Student: The target is an XRE family transcriptional regulator from Bacteroidota: MKNLRIREIAGQKNIKISEIAEFAECSPQMMNNYLNETHGIPLDKLFKIANKLNCEIFELINVSEKLDHLYTGSGEWLGIRKK

The starting antibody Fv, numbered sequentially along each chain, is: VH: QVQLQQSGADLVRPGASVKLSCTASGFDYKLDMKHWVKQRPEQGLEWIGRIYAQTTKLKYAPKFQDKATLTADTSSNTAYLQLSSLTSEDTAVYYCGRSALLGSWGQGTTLTVSS VL: DIVMTQSQKLMSTSVGDRVSITCKASQIEDPRPAWYQQKPGQSPKPLIYLLTMAVTGVPDRFTGSGSGTDFTLTINNVQSDDLADYFCLQDIVEPRTFGAGTKLELK

Predicted starting complex, target first:
């Protein structure tokens, strides 16, 4: 399992990976390396990605099958909880 | 680069209250949360809680639920930790940190509770 | 609450050695802890998050690993600047909880 769900969220929000790369100040190729997790993403870039996607840092993290991301009916992220 | 500046050391008497501050400088986005951590030499690091300044959403560790109050002032980029009914067990260094404690930590505030 | 246990309180090493600092979670469902370094009189400094991800500016000789409830911070080619206290942190669910720490010192 990958640590990050950034591609999923970007797709849901119709934000291109190239736009995220520009905002995070890296090439689209390097952004793909980060998102494929072949390279560890620097924390500063992870904050920039979160800001571009208007997400909390831990909203961007994939969790195990025993946990869930919790959202309100209007789509506001509330955190991670045990199922 | 975000830097966190905490208020200076404080000496207070038992039973009083104290309000510690943590001010962000540099650019810090509103969605970033501020965390507070207590450190005593023999008890190590204890997470107190966190606050999202813009939404005022809070979470406290159960141990601190009746001891600590977290607030924030977005106009000054300052988070506050208020500790009430002080006892000698509250003597510690208190740190603030940004989102998930993965960014900068403040320099720490030493609180001494002494009669 | 999830208890993080660091069974070694003190470890002695030599410059150039490889050191492994361990941490065990009591009941974590998502085993991706963070690791922190603290030197006397200083704030804790984050090193590793999400088990294996290095924080910006942390040297490559620091690596995180683990599986199940057993986690390891490995320091390759120990430098004198690495002599400090090291803490693990469970940070996926709240309340966040720290290990008690492992002090690394020179022989």
């Amino acid at each position: 399992m990958k640590n990050l769900r950034i591609r999923e969220i970007a797709g849901q929000k119709n934000i291109k990976i190239s736009e995220i790369a520009e905002f995070a100040e890296c090439s689209p190729q390097m952004m793909n390396n980060y998102l494929n997790e072949t390279h560890g993403i620097p924390l500063d870039k992870l904050f920039k990605i979160a800001n571009k996607l208007n997400c909390e840092i831990f909203e961007l993290i994939n969790v195990s099958e025993k946990l869930d991301h919790l959202y309100t009916g209007s789509g506001e992220w509330l955190g991670i909880r045990k199922k | 680069q975000v830097q966190l500046q905490q208020s200076g050391a404080d000496l207070v008497r038992p039973g009083a209250s104290v309000k510690l501050s943590c001010t962000a400088s540099g650019f810090d986005y509103k969605l970033d949360m501020k965390h507070w951590v207590k450190q005593r030499p023999e008890q190590g690091l204890e997470w107190i809680g966190r606050i999202y300044a813009q939404t005022t959403k809070l979470k406290y560790a159960p141990k601190f639920q009746d001891k600590a109050t977290l607030t924030a002032d977005t106009s000054s980029n300052t988070a506050y930790l208020q500790l009430s009914s002080l006892t000698s067990e509250d003597t510690a260094v208190y740190y603030c940190g940004r989102s998930a404690l993965l960014g900068s930590w403040g320099q720490g505030t030493t609180l001494t509770v002494s009669s | 609450d999830i208890v993080m246990t660091q069974s070694q309180k003190l470890m002695s090493t030599s410059v150039g050695d490889r050191v492994s600092i361990t941490c065990k979670a009591s009941q974590i469902e998502d085993p991706r802890p963070a690791w922190y370094q603290q030197k006397p009189g200083q704030s804790p400094k984050p090193l590793i998050y999400l088990l294996t991800m290095a924080v910006t500016g942390v040297p490559d000789r620091f690596t995180g690993s683990g599986s199940g409830t057993d986690f390891t911070l490995t320091i390759n080619n120990v430098q004198s600047d690495d002599l400090a206290d090291y803490f693990c942190l469970q940070d996926i669910v709240e309340p966040r909880t720290f290990g008690a720490g492992t002090k690394l010192e020179l022989k």

All structures and binding verdicts here are computed, not measured.

Is VH Gly103Val + VL Thr52Arg predicted to be beneficial, detrimental or neutral?

Tutor: Detrimental, so the start remains the working design. VH Gly103 in CDR-H3 only grazes target Leu43, and VL Thr52 in CDR-L2 has no steady partner. The variant cannot be placed reliably, and those sparse contacts don't explain why.

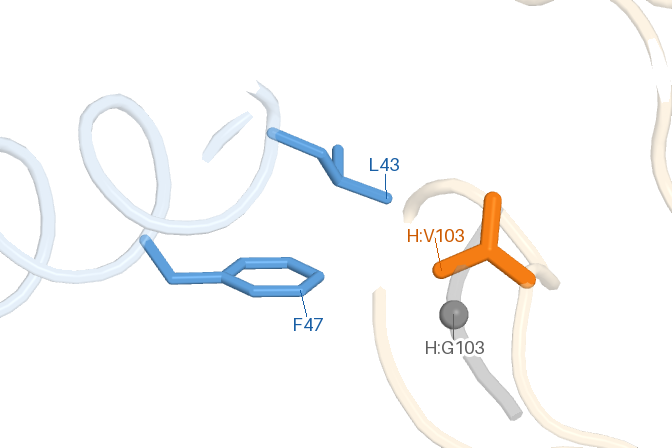
VH Gly103Val is shown with the old residue in gray, the new in orange, and target Leu43 and Phe47 in blue. These views use one predicted model apiece and draw its polar contacts as dashes; the discussion ignores those that don't recur across predictions.

Student: Does VH Tyr52Arg + VL Tyr49Met show enhanced predicted affinity over the working design?

Tutor: No, diminished, so it is dropped. VH Tyr52 in CDR-H2 rests against target Glu56. The framework residue VL Tyr49 hydrogen-bonds to the backbone of target Ile41 and covers Leu43 and Leu46. No dependable pose emerges, but methionine lacks the hydroxyl for that bond, which may contribute.

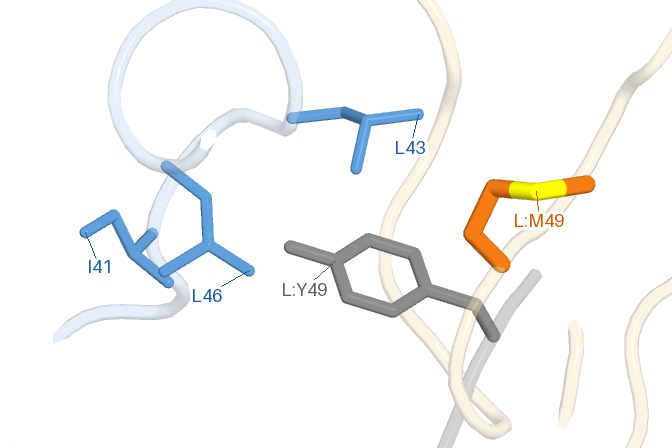
VL Tyr49Met is shown with target Ile41, Leu43 and Leu46.

Student: Does VH Ser99Tyr + VL Tyr49Met improve modelled binding, or is it a liability?

Tutor: It's a major liability, and the pose is uncertain. VL Tyr49 is removed again, while VH Ser99 in CDR-H3, which brushes target Phe47 and Ile57, becomes a large ring. Crowding there could compound the loss.

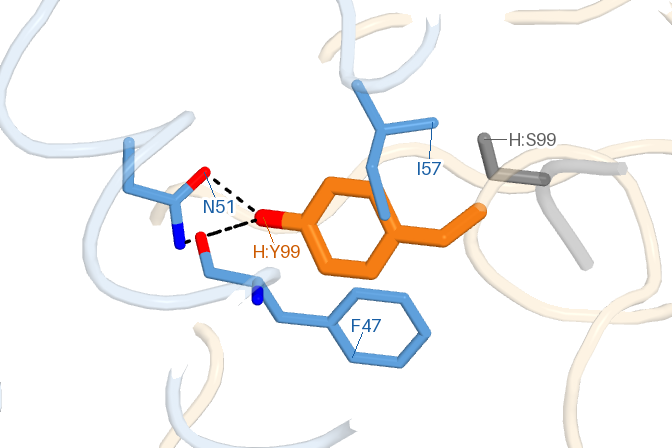
VH Ser99Tyr is shown with target Phe47, Asn51 and Ile57.

Student: In the computational model, does VH Leu102Phe + VL Leu50Phe tighten or loosen the complex?

Tutor: It loosens it greatly. VH Leu102 in CDR-H3 sits against target Leu43, and VL Leu50 in CDR-L2 against target Ile61. Phenylalanine keeps both hydrophobic, yet no convincing pose results, so size or shape may matter at one or both sites.

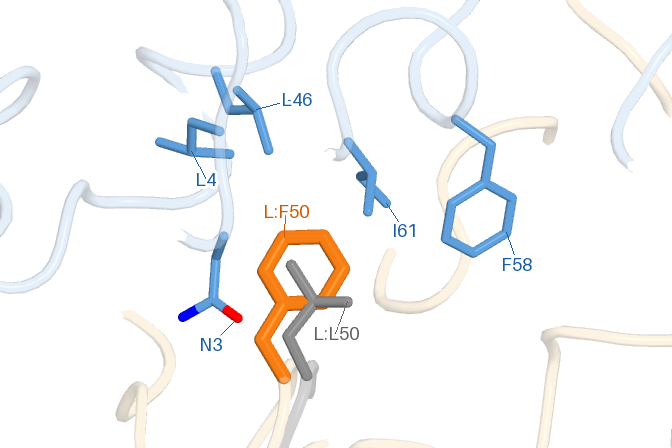
VL Leu50Phe is overlaid on the earlier pose, with target Asn3, Leu4, Leu46, Phe58 and Ile61.

Student: Which predicted label fits VH Tyr52Phe + VL Asp91Leu: beneficial, detrimental or neutral?

Tutor: Beneficial, and this becomes the working design. VH Phe52 keeps the contact with target Glu56 and adds Trp77. In CDR-L3, VL Leu91 meets target Phe58 as the aspartate did, plausibly sparing the cost of burying a charge against a nonpolar ring. Elsewhere, VH Tyr29 reaches target Phe47 and VL Thr56 hydrogen-bonds to target Asp44, though VH Leu102 leaves target Leu43. Neither mutation can be credited alone.

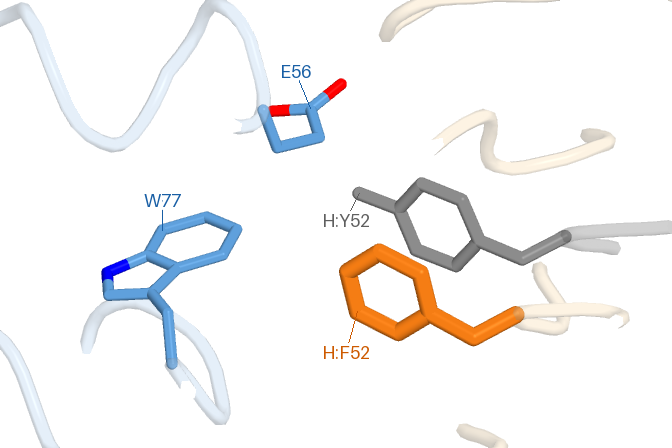
VH Tyr52Phe is shown with target Glu56 and Trp77.

Student: Is affinity expected to be enhanced by VH Phe52Trp + VL Tyr49Arg?

Tutor: No, sharply diminished, with no trustworthy pose. Tryptophan may be too large for the place VH Phe52 occupies beside target Glu56 and Trp77. Arginine puts a charge where VL Tyr49 covers target Leu43 and bonds to the Ile41 backbone. Either could be responsible.

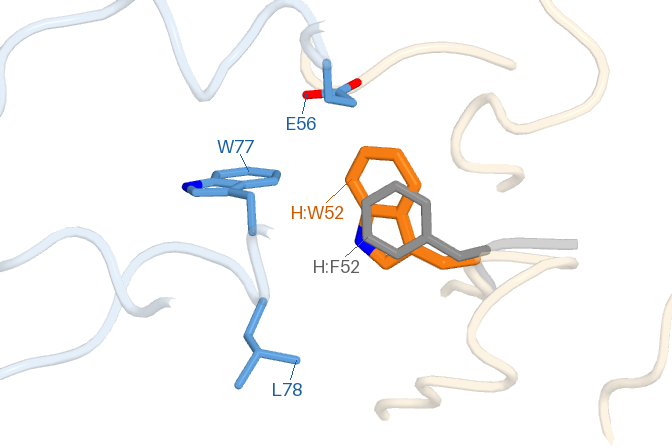
VH Phe52Trp is overlaid on the earlier pose, with target Glu56, Trp77 and Leu78.

Student: Does VH Gly103Arg + VL Leu91Val help predicted binding, or is it a liability?

Tutor: It's a serious liability. VH Gly103 now skims target Phe47, where a long, charged side chain may not fit, and valine may reach target Phe58 less well than VL Leu91. Without a reliable pose, both ideas are conjecture.

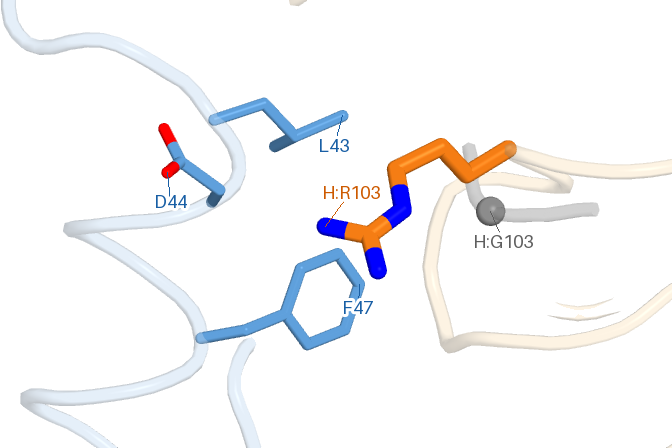
VH Gly103Arg is shown with target Leu43, Asp44 and Phe47.

Student: Does VH Phe52Tyr + VH Ser99Leu tighten or loosen the modelled complex?

Tutor: It loosens it. The restored VH Tyr52 hydrogen-bonds to target Glu56 but gives up Trp77. VH Leu99 touches target Leu43 as well as the serine's partner, Phe47. However, the pose shifts, and among other changes VL Glu29 loses its salt bridge to target Lys82. Local gains apparently fail to repay the wider disturbance.

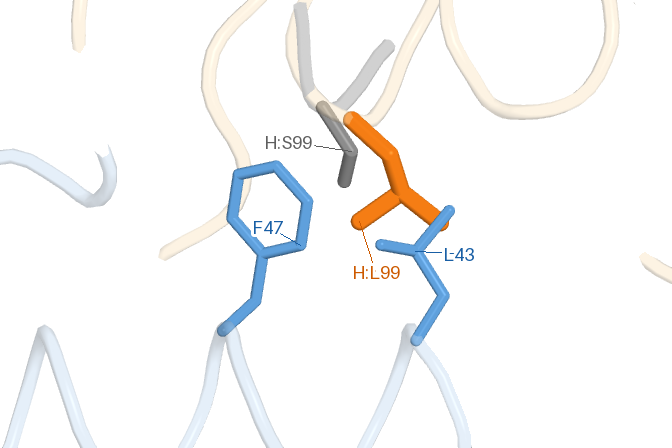
VH Ser99Leu is shown with target Leu43 and Phe47, the old binder overlaid on the new pose.

Student: Do the predictions make VH Lys30Thr + VL Ile92Asp beneficial, detrimental or neutral?

Tutor: Strongly detrimental, with the pose unresolved. VH Lys30 in CDR-H1 hardly reaches target Asn51 and Asn54, whereas VL Ile92 in CDR-L3 lies against target Phe58. A carboxylate on that hydrophobic surface is a plausible problem, though this step doesn't isolate it.

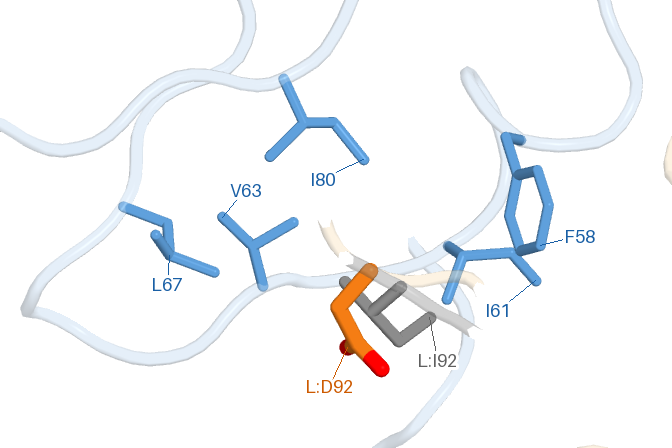
VL Ile92Asp is shown with target Phe58, Ile61, Val63, Leu67 and Ile80.

Student: Does VH Ala100Leu + VL Leu91Phe enhance computed affinity over the working design?

Tutor: No, it diminishes it. Both positions still contact target Phe58, and VH Leu100 in CDR-H3 adds target Ile57. But the salt bridge from VL Glu29 to target Lys82 disappears, as does the hydrogen bond from VL Thr56 to target Asp44. Extra bulk at the centre may unsettle the edges.

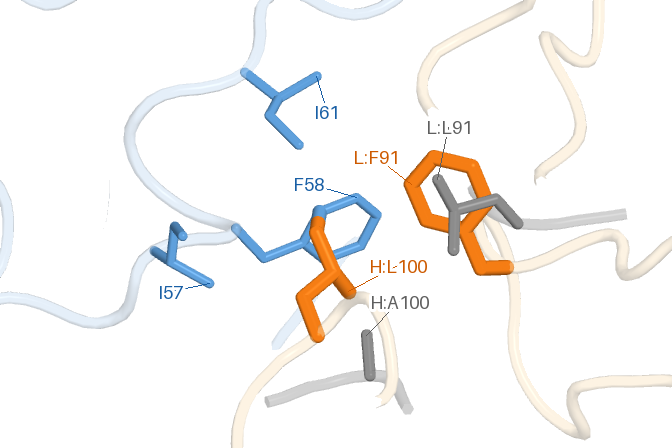
VH Ala100Leu + VL Leu91Phe is shown with target Ile57, Phe58 and Ile61.

Student: Is VH Phe27Ser + VL Asp30Ile a predicted improvement or a liability?

Tutor: A large liability, leaving no credible pose. VH Phe27 in CDR-H1 leans on target Asn51, and VL Asp30 in CDR-L1 hydrogen-bonds to the backbone of target Ser64 while touching Leu67. Serine offers less surface and isoleucine's side chain cannot hydrogen-bond, so both supports probably suffer.

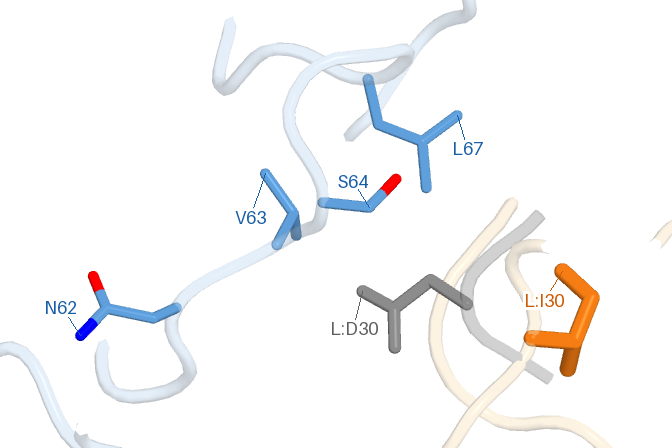
VL Asp30Ile is shown with target Asn62, Val63, Ser64 and Leu67.

Student: In the model, does VL Val93Ile + VL Arg96Tyr tighten or loosen the complex?

Tutor: It tightens it, and both CDR-L3 mutations join the working design. VL Ile93 contacts target Leu67 as valine did. VL Arg96 grazed target Phe58, while the tyrosine has no steady partner. These contacts explain little, so the benefit may be indirect: VH Met33 gains a backbone hydrogen bond to target Glu56, VH Phe52 reaches target Leu78, and VL Gln27 hydrogen-bonds to target Lys82.

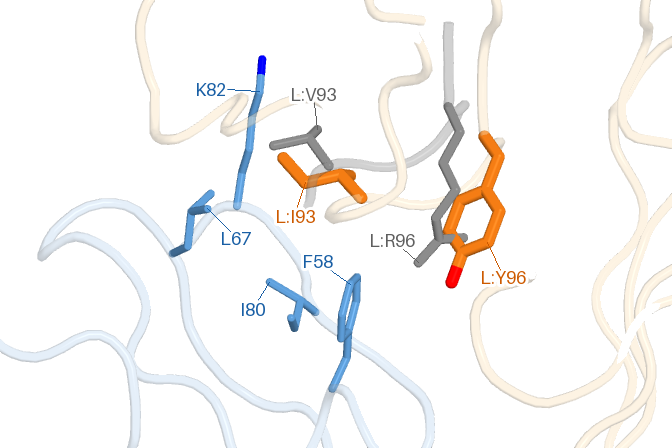
VL Val93Ile + VL Arg96Tyr is shown with target Phe58, Leu67, Ile80 and Lys82.

Student: Is the computed effect of VH Lys57His + VL Gln27Tyr beneficial, detrimental or neutral?

Tutor: Beneficial, so both are carried forward. VH His57 in CDR-H2 lies against target Leu78, as the lysine did, while VL Tyr27 in CDR-L1 gives up the hydrogen bond to target Lys82. The gain may come through nearby VL Glu29, which adds a backbone hydrogen bond to target Ser64 and settles against Leu67 and Lys82, although other VL contacts with target Leu67 and Phe58 lapse.

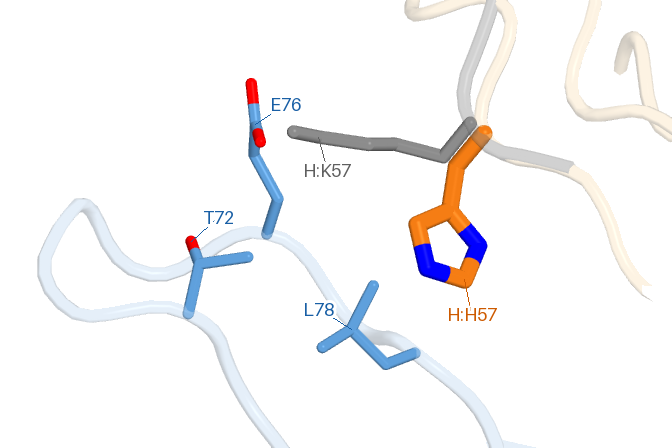
VH Lys57His is shown with target Thr72, Glu76 and Leu78.

Student: Does the VH His57Lys + VL Leu91Gln variant show enhanced predicted affinity?

Tutor: No, greatly diminished. VH Lys57 meets target Glu76 instead of Leu78, and polar VL Gln91 presses on target Phe58, which the leucine by now only brushes. VH Phe52 loses target Trp77, VH Leu102 loses target Phe58, and VL Glu29 loses its bond to target Ser64. An amide may suit this nonpolar centre poorly, but the lysine could also contribute.

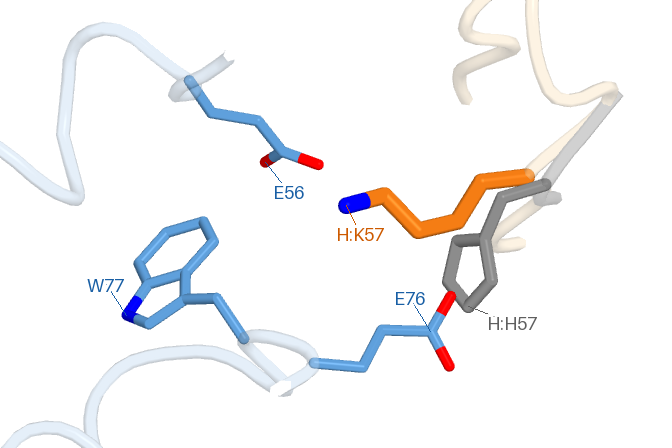
VH His57Lys is shown with target Glu56, Glu76 and Trp77, the old binder overlaid on the new pose.

Student: Should we expect VH Asp28Leu + VL Asp30Leu to improve binding or be a liability?

Tutor: It's predicted to be a severe liability. VH position 28 in CDR-H1 scarcely meets target Asn51 either way. VL Leu30 loses the aspartate's hydrogen bond to the backbone of target Ser64 and merely skims Leu67, while neighbouring VL Glu29 stops packing against target Leu67 and Lys82. As with isoleucine earlier, this suggests the site needs a polar partner.

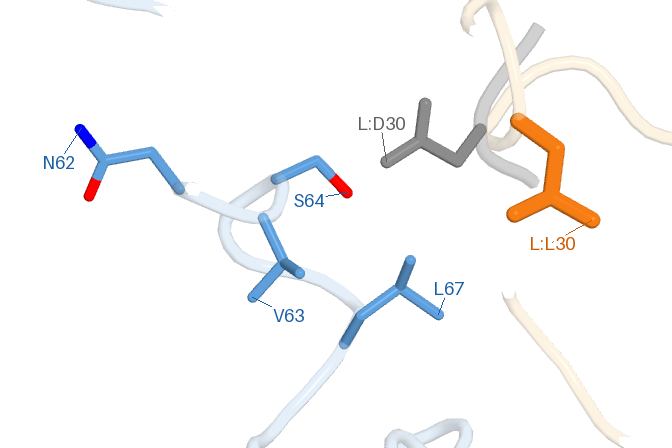
VL Asp30Leu is shown with target Asn62, Val63, Ser64 and Leu67.

Student: Does VH Leu31Asp + VH His57Lys tighten or loosen the computed complex?

Tutor: It loosens it considerably. VH Leu31 in CDR-H1 rests on target Ala50 and Glu56, and aspartate brings a negative charge close to that glutamate, probably repelling it. VH Lys57 keeps target Leu78 and adds Thr72, but VL Glu29 again loses its bond to target Ser64, so the reversion may share the blame.

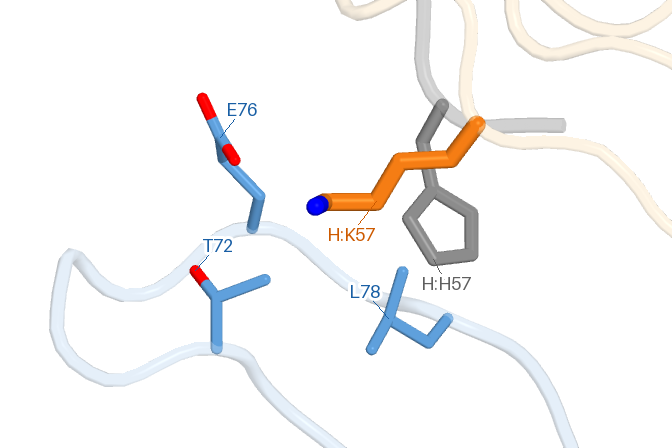
VH His57Lys is shown with target Thr72, Glu76 and Leu78.

Student: Which design comes out best overall?

Tutor: The one carrying VH Tyr52Phe + VH Lys57His + VL Gln27Tyr + VL Asp91Leu + VL Val93Ile + VL Arg96Tyr. It is predicted to bind far better than the start, with a confidently modelled interface. Its sequence is: VH: QVQLQQSGADLVRPGASVKLSCTASGFDYKLDMKHWVKQRPEQGLEWIGRIFAQTTHLKYAPKFQDKATLTADTSSNTAYLQLSSLTSEDTAVYYCGRSALLGSWGQGTTLTVSS VL: DIVMTQSQKLMSTSVGDRVSITCKASYIEDPRPAWYQQKPGQSPKPLIYLLTMAVTGVPDRFTGSGSGTDFTLTINNVQSDDLADYFCLQLIIEPYTFGAGTKLELK

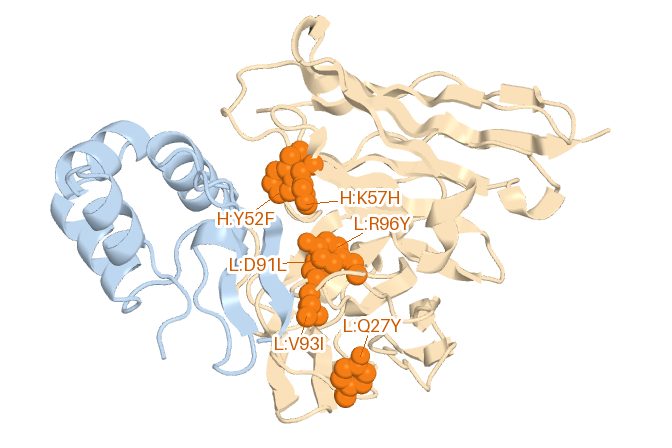
The final complex is shown with the target in pale blue, the binder in pale orange and the side chains that differ from the start as orange spheres.

Student: What does this target want from a binder?

Tutor: The predictions favor moderately sized nonpolar side chains over its hydrophobic centre: VH Ala100 and VH Leu102 on target Phe58, with VL Leu91 nearby, and VL Leu50 on target Ile61. Rings flank these, with VL Tyr49 on target Leu43 and Leu46, VH Tyr29 on target Phe47, VH Phe52 on target Glu56 and Trp77, and VH His57 on target Leu78.

Around the edge they favor polar partners. VL Asp30 hydrogen-bonds to target Ser64, VL Arg32 to target Asn3 and Asn62, and VL Thr56 to target Asp44. Acidic VL Glu29 and VL Glu94 form salt bridges with target Lys82 and Arg81, respectively.

They disfavor enlarging VH positions 99, 100, 102 and 103, replacing VL Tyr49, making VL Asp30 hydrophobic, putting polar groups against target Phe58, and adding negative charge beside target Glu56. Because every step pairs two mutations, each of these single-position lessons remains an inference.